# Reading a minibinder through its substitutions

The target is Transcriptional regulator-like domain-containing protein.

Target sequence: MAYDTLTRDQWAWEFLRRNPEYQRDYRRFMEIWRALEAAYGAPPQRDFLRWKQDPRAYGPLPGDTGLDAPAGELCVVDDDRVLLECWMGAKWGFHKFPLDPARAAPDPDELSWRPSAPPEPRPVDDPLRMDFSFDLALPLPPQLETAKFRLVSRATELRRTGVAAPLTVANQRAHWNVLLRVLDAAAASEALSETDTVLLDEARAMTRRGYLDILRLA

Starting binder: MSRFERERRIYYHLFKIMYRLREQGRGDLLTDAVIERVLQELLEKFPDEPIETIREVLEEYFMGRR

Here is the predicted structure of the unmutated complex.
């Protein structure tokens, strides 16, 4: 009942906040942030010039091999370095400043997810995959309209024949609720059934990267 | 609310305005560097102002009234 009204963005958060690595990263980030505030001040006296000269102000977190954290236009980079709050956002998929993992179902203004990266392509023989070729020497708008028509037509046929249904928050929420319960039971060291043990791997995958797929849904 | 959480929430309002300005082709009005300066000024000048009031001021200043 408590999770049946969550938005897409809140569902993604409920999975991320249960990730032990995120929880550890948040604690480490806040320790460093507080140390920087002790050394260089909090507003209105914060000395950002000296703050930005401190190696602690930049990612990755000490001991983290987060070489997979994306860089580029979605993360603010100061010189060739990434400020720690930006690095946290780049690693986990939100804009700057991590949210406390103890915050359940936060208000929408507490969440700010980055635009979703393109999904990994399905195998070429997967019926849920479609490939398109575009000729950049020809006008793009007619080509885009043709691609849109073909996509919609194919998705409609797959739905009609039962091969696929569009994934939505609504059609996934019951399953996600089960996954969250499995995660909470495992975190509490409760015994899991064989069925729940199988689900635990899926649930943990949701906390690692699968929550980002939620942000692609309607 | 902690000082970190206050800073975080004000930052997110500025960031959302930045994206809206970029959609309008006006991204030059609010860059990351400007966000940093504006954030610190807001925390200095309005240390106890409700977040919603700060959001409204920012909307009026950057987006204007229609």
């Amino acid at each position: 009942m408590a999770y049946d009204t969550l938005t897409r963005d809140q569902w993604a958060w409920e999975f991320l906040r249960r990730n032990p690595e995120y929880q550890r990263d948040y604690r480490r980030f806040m320790e460093i942030w507080r140390a920087l505030e002790a050394a260089y001040g909090a507003p209105p006296q914060r000395d950002f010039l000296r703050w930005k000269q401190d190696p602690r102000a930049y990612g990755p977190l000490p001991g983290d091999t987060g070489l997979d954290a994306p860089a580029g236009e979605l993360c603010v980079v100061d010189d060739d370095r990434v400020l720690l709050e930006c690095w946290m956002g780049a690693k986990w998929g939100f804009h700057k400043f991590p949210l406390d993992p103890a915050r359940a179902a936060p208000d929408p203004d507490e969440l700010s997810w980055r635009p979703s990266a393109p999904p990994e392509p399905r195998p070429v023989d997967d019926p849920l995959r479609m490939d398109f070729s575009f000729d950049l020497a020809l006008p793009l708008p007619p080509q885009l309209e043709t691609a849109k028509f073909r996509l919609v037509s194919r998705a409609t046929e797959l739905r009609r024949t039962g091969v696929a249904a569009p994934l939505t928050v609504a059609n996934q929420r019951a399953h996600w609720n089960v996954l969250l319960r499995v995660l909470d039971a495992a975190a509490a060291s409760e015994a899991l059934s064989e069925t729940d043990t199988v689900l635990l791997d899926e649930a943990r995958a949701m906390t690692r990267r699968g929550y980002l797929d939620i942000l692609r849904l309607a | 609310m902690s000082r970190f959480e206050r800073e975080r929430r004000i930052y997110y309002h500025l960031f959302k305005i930045m994206y809206r300005l970029r959609e309008q082709g006006r991204g030059d009005l609010l860059t990351d560097a400007v966000i940093e300066r504006v954030l610190q000024e807001l925390l200095e000048k309005f240390p106890d102002e409700p977040i919603e009031t700060i959001r409204e001021v920012l909307e009026e200043y950057f987006m204007g009234r229609r």

Every structure and outcome here is a computed prediction, and none comes from a laboratory measurement.

## 1. Glu7 and Arg8

Problem: What happens if we change glutamate 7 to lysine and arginine 8 to histidine in the binder's first helix?

Solution: The mutant ranks far lower than the start, which remains the running best. Glu7 forms a salt bridge with target Arg46, despite lying near the target's like-charged Glu37. Arg8 rests against target Phe97 and holds target Glu110 by a salt bridge and a backbone hydrogen bond. Both charge pairs are probably lost, but the mutant cannot be placed reliably.

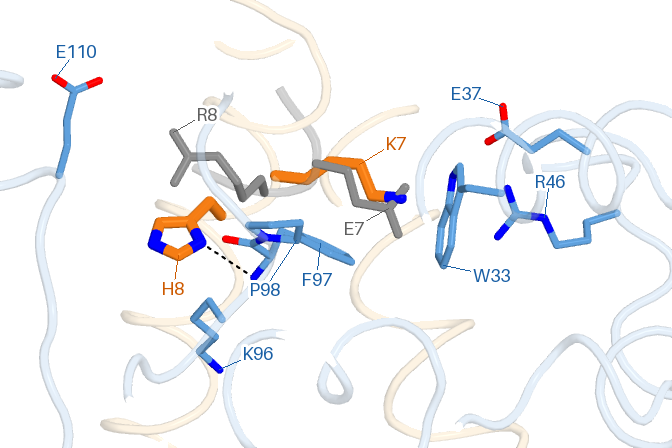
Glutamate 7 to lysine and arginine 8 to histidine, with old side chains gray, new ones orange, and target residues including Arg46, Phe97 and Glu110 blue. These views use one predicted model apiece and draw its polar contacts as dashes; the description keeps to bonds found in a majority of the models.

## 2. Arg8

Problem: Can the binder take a single polar substitution, arginine 8 to glutamine?

Solution: Computed binding goes down. No dependable binding geometry emerges, but glutamine is shorter and neutral. Although it can donate hydrogen bonds, it cannot replace the salt bridge to target Glu110.

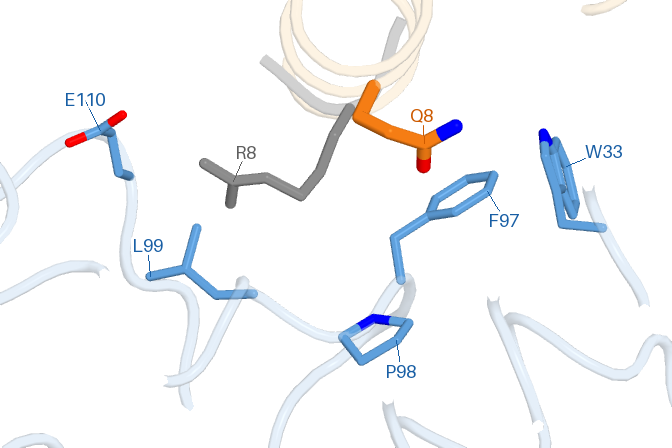
Arginine 8 to glutamine, near target Phe97, Leu99 and Glu110.

## 3. Phe4

Problem: One helical turn earlier in the binder, what does phenylalanine 4 to threonine do?

Solution: It is predicted to destabilize the complex greatly. Phe4 nestles among target Phe29, Met30, Trp33 and Phe97. Small, polar threonine presumably cannot fill this hydrophobic pocket, though the mutant's placement is uncertain.

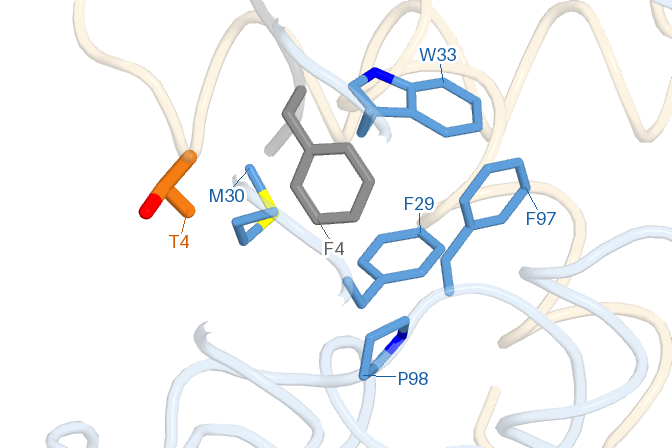
Phenylalanine 4 to threonine, overlaid on the earlier pose beside target Phe29, Met30, Trp33 and Phe97.

## 4. Arg8

Problem: How does the binder fare with arginine 8 to histidine alone?

Solution: It ranks far lower. Its contacts cannot be read with confidence, but histidine is short and mostly uncharged, a likely mismatch for target Glu110. This substitution suffices for a large drop, so mutant 1 tells us little about lysine at position 7.

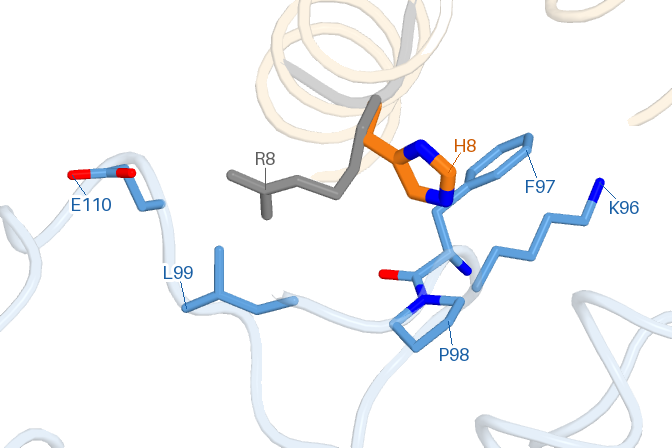
Arginine 8 to histidine, overlaid on the earlier pose beside target Phe97 and Glu110.

## 5. Phe4 and Arg9

Problem: What about phenylalanine 4 to valine with arginine 9 to tyrosine, both in the binder's first helix?

Solution: Computed binding goes down sharply, and the modelled arrangement is unreliable. Valine is hydrophobic but offers the pocket much less surface, while tyrosine cannot keep Arg9's salt bridge to target Asp109. Either or both could be responsible.

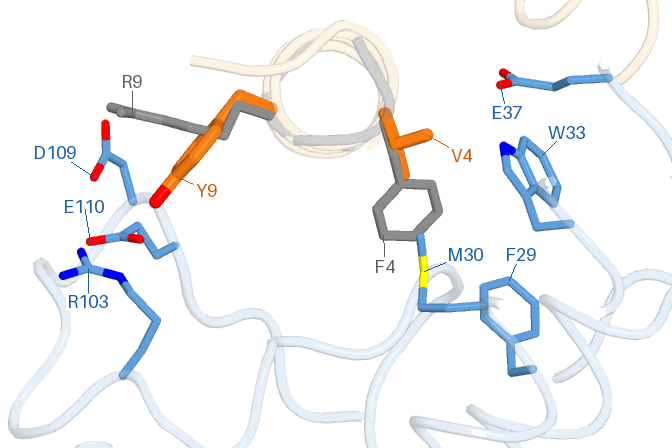
Phenylalanine 4 to valine and arginine 9 to tyrosine, overlaid on the earlier pose near target Phe29, Trp33 and Asp109.

## 6. Asp32

Problem: In the binder's second helix, does aspartate 32 to glutamine matter?

Solution: The rank is essentially unchanged, and the start stays the running best. Asp32 has no consistent partner, whereas Gln32 touches target Glu73, and binder Arg8 picks up target Leu99. Added contacts need not improve a design.

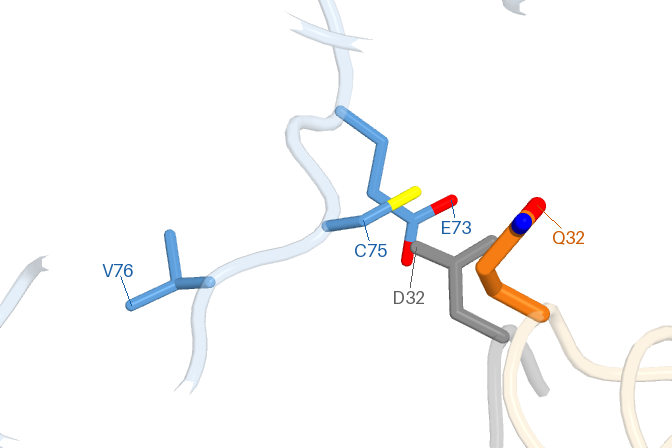
Aspartate 32 to glutamine, near target Glu73, Cys75 and Val76.

## 7. Arg8 and Tyr11

Problem: What follows from arginine 8 to tryptophan and tyrosine 11 to glutamate in the binder's first helix?

Solution: The pair is predicted to destabilize the complex severely. Tryptophan removes the charge facing target Glu110, and glutamate removes the ring lying against target Lys96 and Phe97. The mutant has no trustworthy placement, and the two effects cannot be separated.

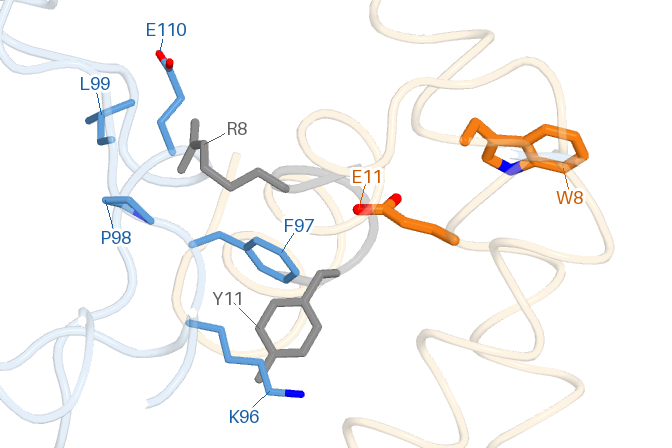
Arginine 8 to tryptophan and tyrosine 11 to glutamate, overlaid on the earlier pose near target Lys96, Phe97 and Glu110.

## 8. Arg8

Problem: What if the binder keeps its positive charge, with arginine 8 to lysine?

Solution: This mutant ranks lower. Its geometry is uncertain, but charge alone seems insufficient. Arginine's longer reach and flat guanidinium group probably let it engage target Phe97 and both the side chain and backbone of Glu110 at once.

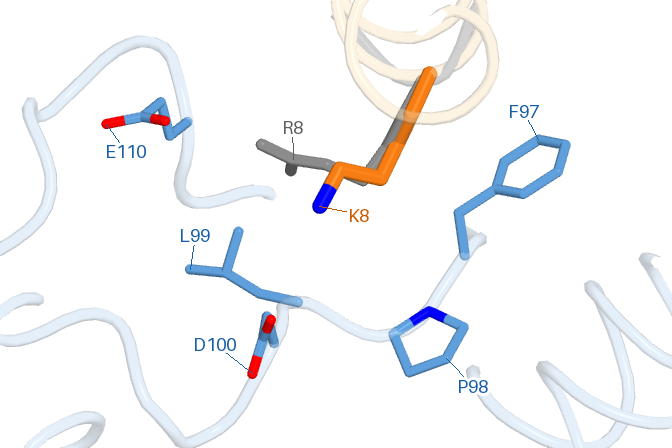
Arginine 8 to lysine, near target Phe97, Leu99 and Glu110.

## 9. Arg3

Problem: Near the beginning of the binder's first helix, what does arginine 3 to alanine do?

Solution: Computed binding goes up greatly, making this the running best. Arg3 leans on target Ala42, while Ala3 only grazes Ala42 and Glu37. Binder Phe4, Glu7 and Tyr19 gain contacts with target Pro98, Phe97 and Pro115, respectively. Glu7 also escapes the like charge of target Glu37, although binder Glu44 loses target Pro44. Trimming a bulky side chain may let the helix settle more favorably, and alanine itself suits helices.

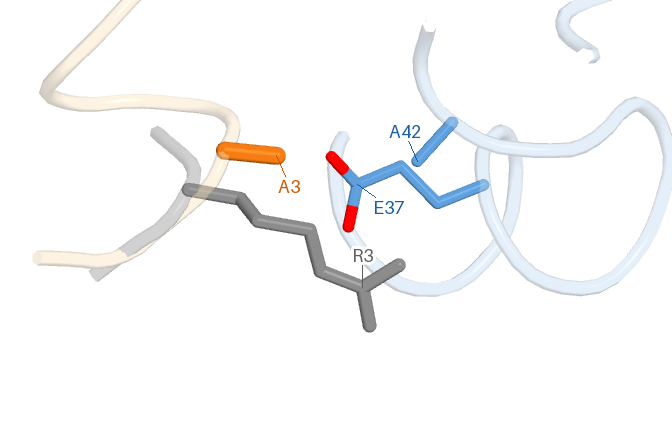
Arginine 3 to alanine, near target Glu37 and Ala42.

## 10. Leu39

Problem: With Ala3 carried forward, what comes of leucine 39 to alanine in the binder's second helix?

Solution: The mutant ranks higher and becomes the running best. Neither side chain steadily touches the target. Elsewhere, target Lys96 trades packing with binder Tyr12 for Phe15, and binder His13 leaves target Asp109. The effect may be indirect, as these contacts do not clearly explain it.

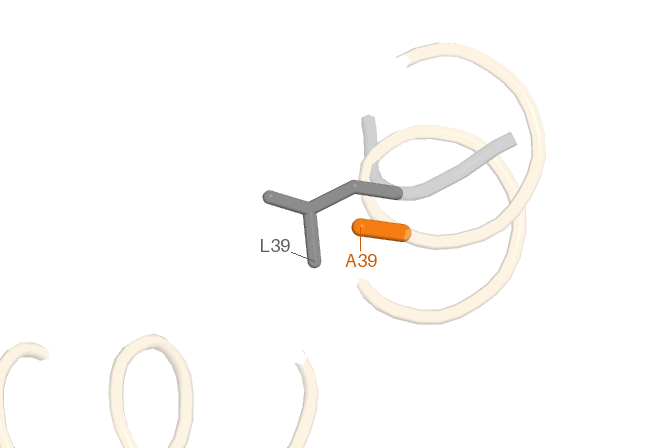
Leucine 39 to alanine, with no target residue near enough to draw.

## 11. Phe4 and Glu7

Problem: On the binder carrying Ala3 and Ala39, how do phenylalanine 4 to tryptophan and glutamate 7 to tryptophan fare?

Solution: Together they rank far lower. Trp4 keeps target Trp33 and reaches Pro43, but loses Phe29, Met30, Phe97 and Pro98. Trp7 lies against target Pro43, Pro44 and Phe97, without the salt bridge to Arg46. Binder Arg8 loses its bridge to target Glu110, although binder Arg9 gains bridges to target Asp107 and Asp109. The two large rings may keep the helix from seating properly.

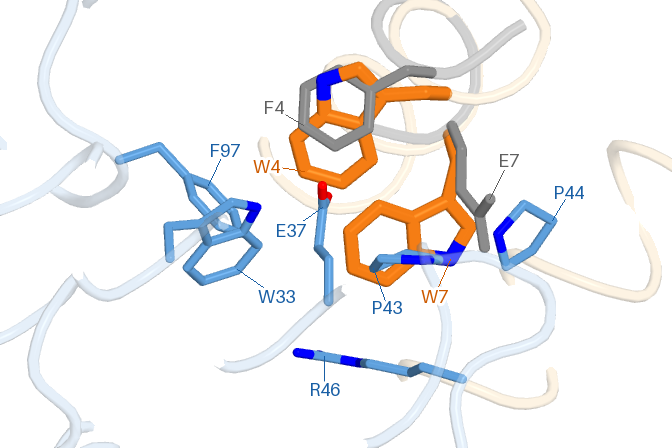
Phenylalanine 4 and glutamate 7 to tryptophan, with the old binder overlaid on the new pose near target Trp33, Pro43, Arg46 and Phe97.

## 12. Tyr12 and Tyr19

Problem: Further along the binder's first helix, what do tyrosine 12 to alanine and tyrosine 19 to aspartate do?

Solution: They are predicted to stabilize the complex, and both join the running best. Tyr12 hydrogen-bonds to the target backbone at His95, Lys96 and Phe97 and touches His95, Glu110, Leu111 and Ser112. Ala12 retains only Glu110. Asp19, however, keeps Tyr19's contact with target His95 and adds a hydrogen bond to it, while binder Lys16 gains a salt bridge to target Asp9. These polar gains may offset the losses, but neither substitution can be credited alone.

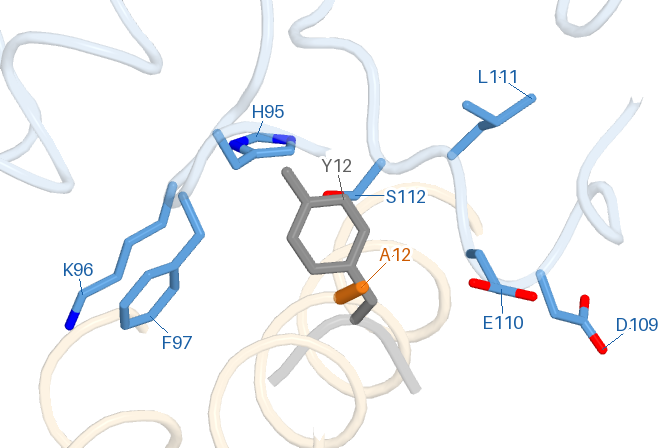
Tyrosine 12 to alanine, near target His95, Lys96, Phe97 and Glu110.

## 13. Phe15 and Phe62

Problem: What is the effect of phenylalanine 15 to tyrosine in the binder's first helix, with phenylalanine 62 to tyrosine in its third?

Solution: Computed binding holds about level, and neither is kept. Tyr15 still meets target His95 and Lys96, but target Leu74 loses contact with binder positions 15 and 32. Position 62 has no lasting target contact either way.

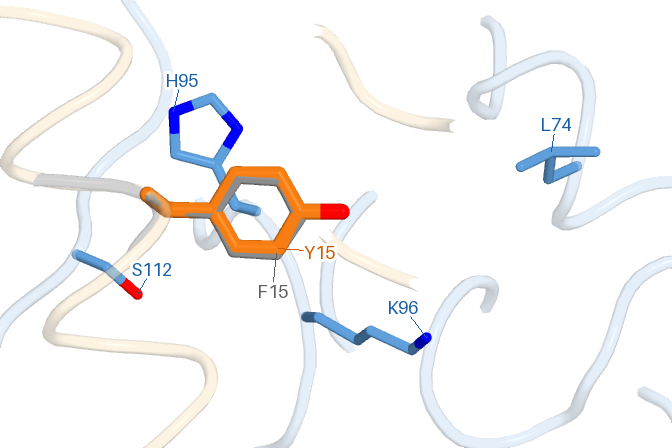
Phenylalanine 15 to tyrosine, near target Leu74, His95 and Lys96.

## 14. Lys16

Problem: How does the binder's first helix respond to lysine 16 to proline?

Solution: The mutant ranks lower. Lys16 pairs with target Asp9, hydrogen-bonds to the target backbone at Pro108 and Leu111, and touches Asp109 and Ser112. Pro16 keeps none of this, and the binder shifts, losing the bridge from its Glu36 to target Lys96 while its Lys45 gains one to target Asp109. Proline lacks a backbone amide hydrogen, so helix distortion may add to the cost.

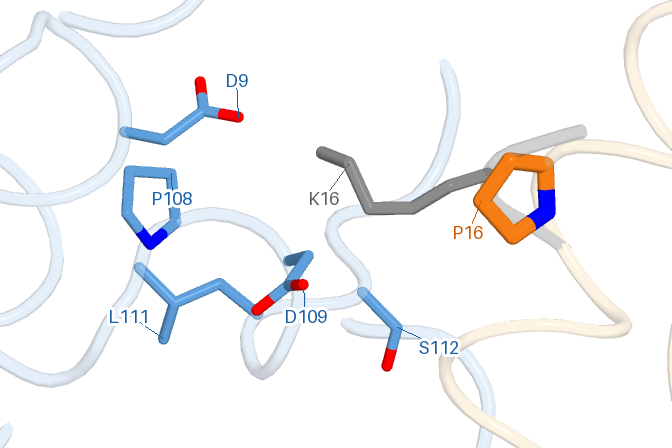
Lysine 16 to proline, near target Asp9, Pro108 and Leu111.

## 15. Phe15

Problem: What happens with phenylalanine 15 to leucine in the binder?

Solution: The rank barely moves, so Phe15 stays. Leu15 keeps target His95 but gives up Leu74 and Lys96. Binder Asp19 reaches target Pro115, and binder Glu36 pairs with target Lys52, perhaps compensating. An aromatic ring appears optional here.

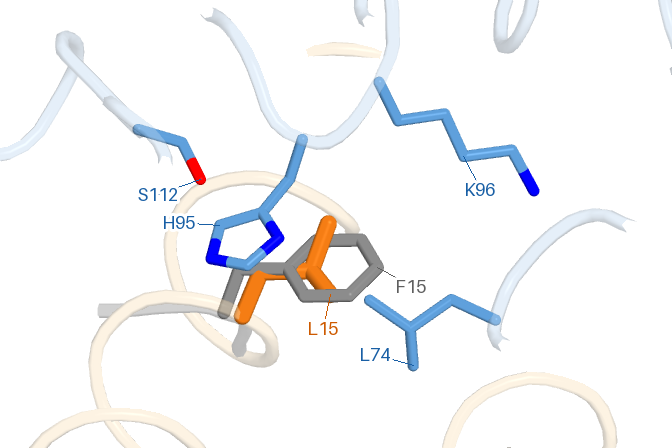
Phenylalanine 15 to leucine, near target Leu74, His95 and Lys96.

## 16. Phe15

Problem: How does a more flexible binder substitution, phenylalanine 15 to methionine, compare?

Solution: Predicted stability is about the same, and the running best stands. Met15 covers target Leu74, His95 and Lys96, as Phe15 does. The gains at binder Asp19 and Glu36 recur, while binder Lys16 loses its bonds to target Asp9 and Pro108. This patch seems to accept several side-chain shapes.

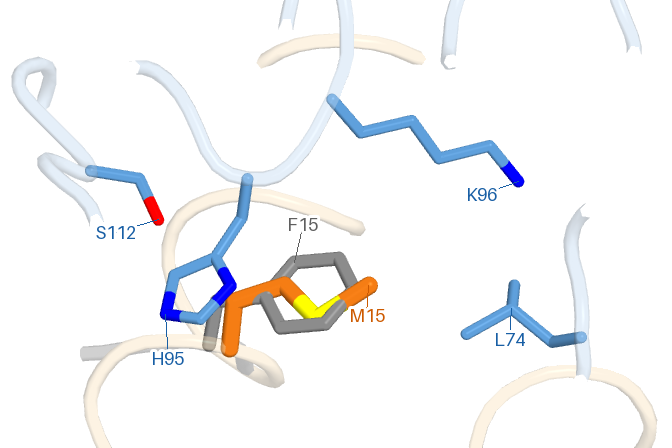
Phenylalanine 15 to methionine, near target Leu74, His95 and Lys96.

## 17. Phe4 and Glu7

Problem: Where does the binder rank with phenylalanine 4 to isoleucine and glutamate 7 to leucine?

Solution: It ranks lower than the running best. Ile4 touches the same pocket residues as Phe4. Leu7 meets target Pro43 and Phe97 but cannot pair with Arg46, and binder Gln40 loses its hydrogen bond to target Arg46 and its contact with Phe48. The cost could come from abandoning Arg46, from a looser pocket fit, or from both.

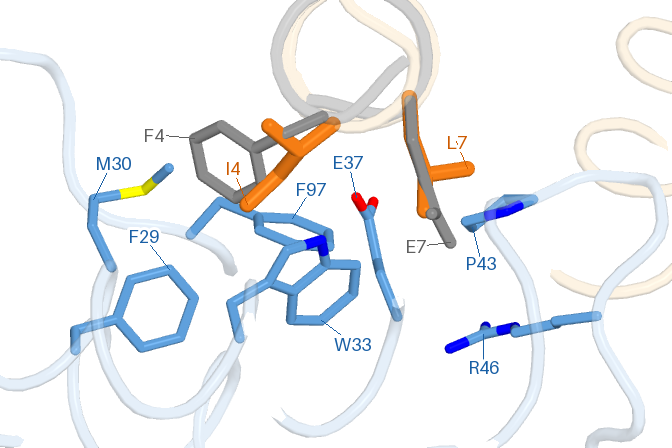
Phenylalanine 4 to isoleucine and glutamate 7 to leucine, near target Trp33, Pro43, Arg46 and Phe97.

## What this target wants

The overall best is mutant 12, which ranks far higher than the start. It carries arginine 3 to alanine, tyrosine 12 to alanine, tyrosine 19 to aspartate and leucine 39 to alanine.

Final binder: MSAFERERRIYAHLFKIMDRLREQGRGDLLTDAVIERVAQELLEKFPDEPIETIREVLEEYFMGRR

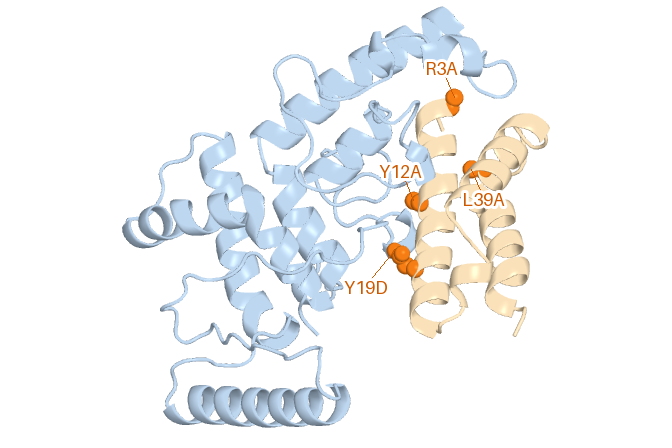
The final complex, with the target pale blue, the binder pale orange, and side chains that differ from the start as orange spheres.

The predictions favor an interface carried by the binder's first helix. Position 4 is best served by phenylalanine, set among target Phe29, Met30, Trp33 and Phe97. Position 8 calls for arginine, spanning target Phe97 and Glu110. With less direct evidence, they favor keeping binder Glu7 opposite target Arg46, binder Tyr11 against target Lys96 and Phe97, and binder Lys16 near target Asp9 and the backbone of Leu111.

Around these anchors, alanine is preferred at binder positions 3 and 39, and Ala12 with Asp19 is favored as a pair. Position 15 accepts phenylalanine, tyrosine, leucine or methionine about equally.

The predictions argue against a small polar residue at binder position 4, replacing Arg8 even with lysine, and proline at 16. They also disfavor the paired hydrophobic substitutions at 4 and 7, which give up both the phenylalanine and the salt bridge to target Arg46.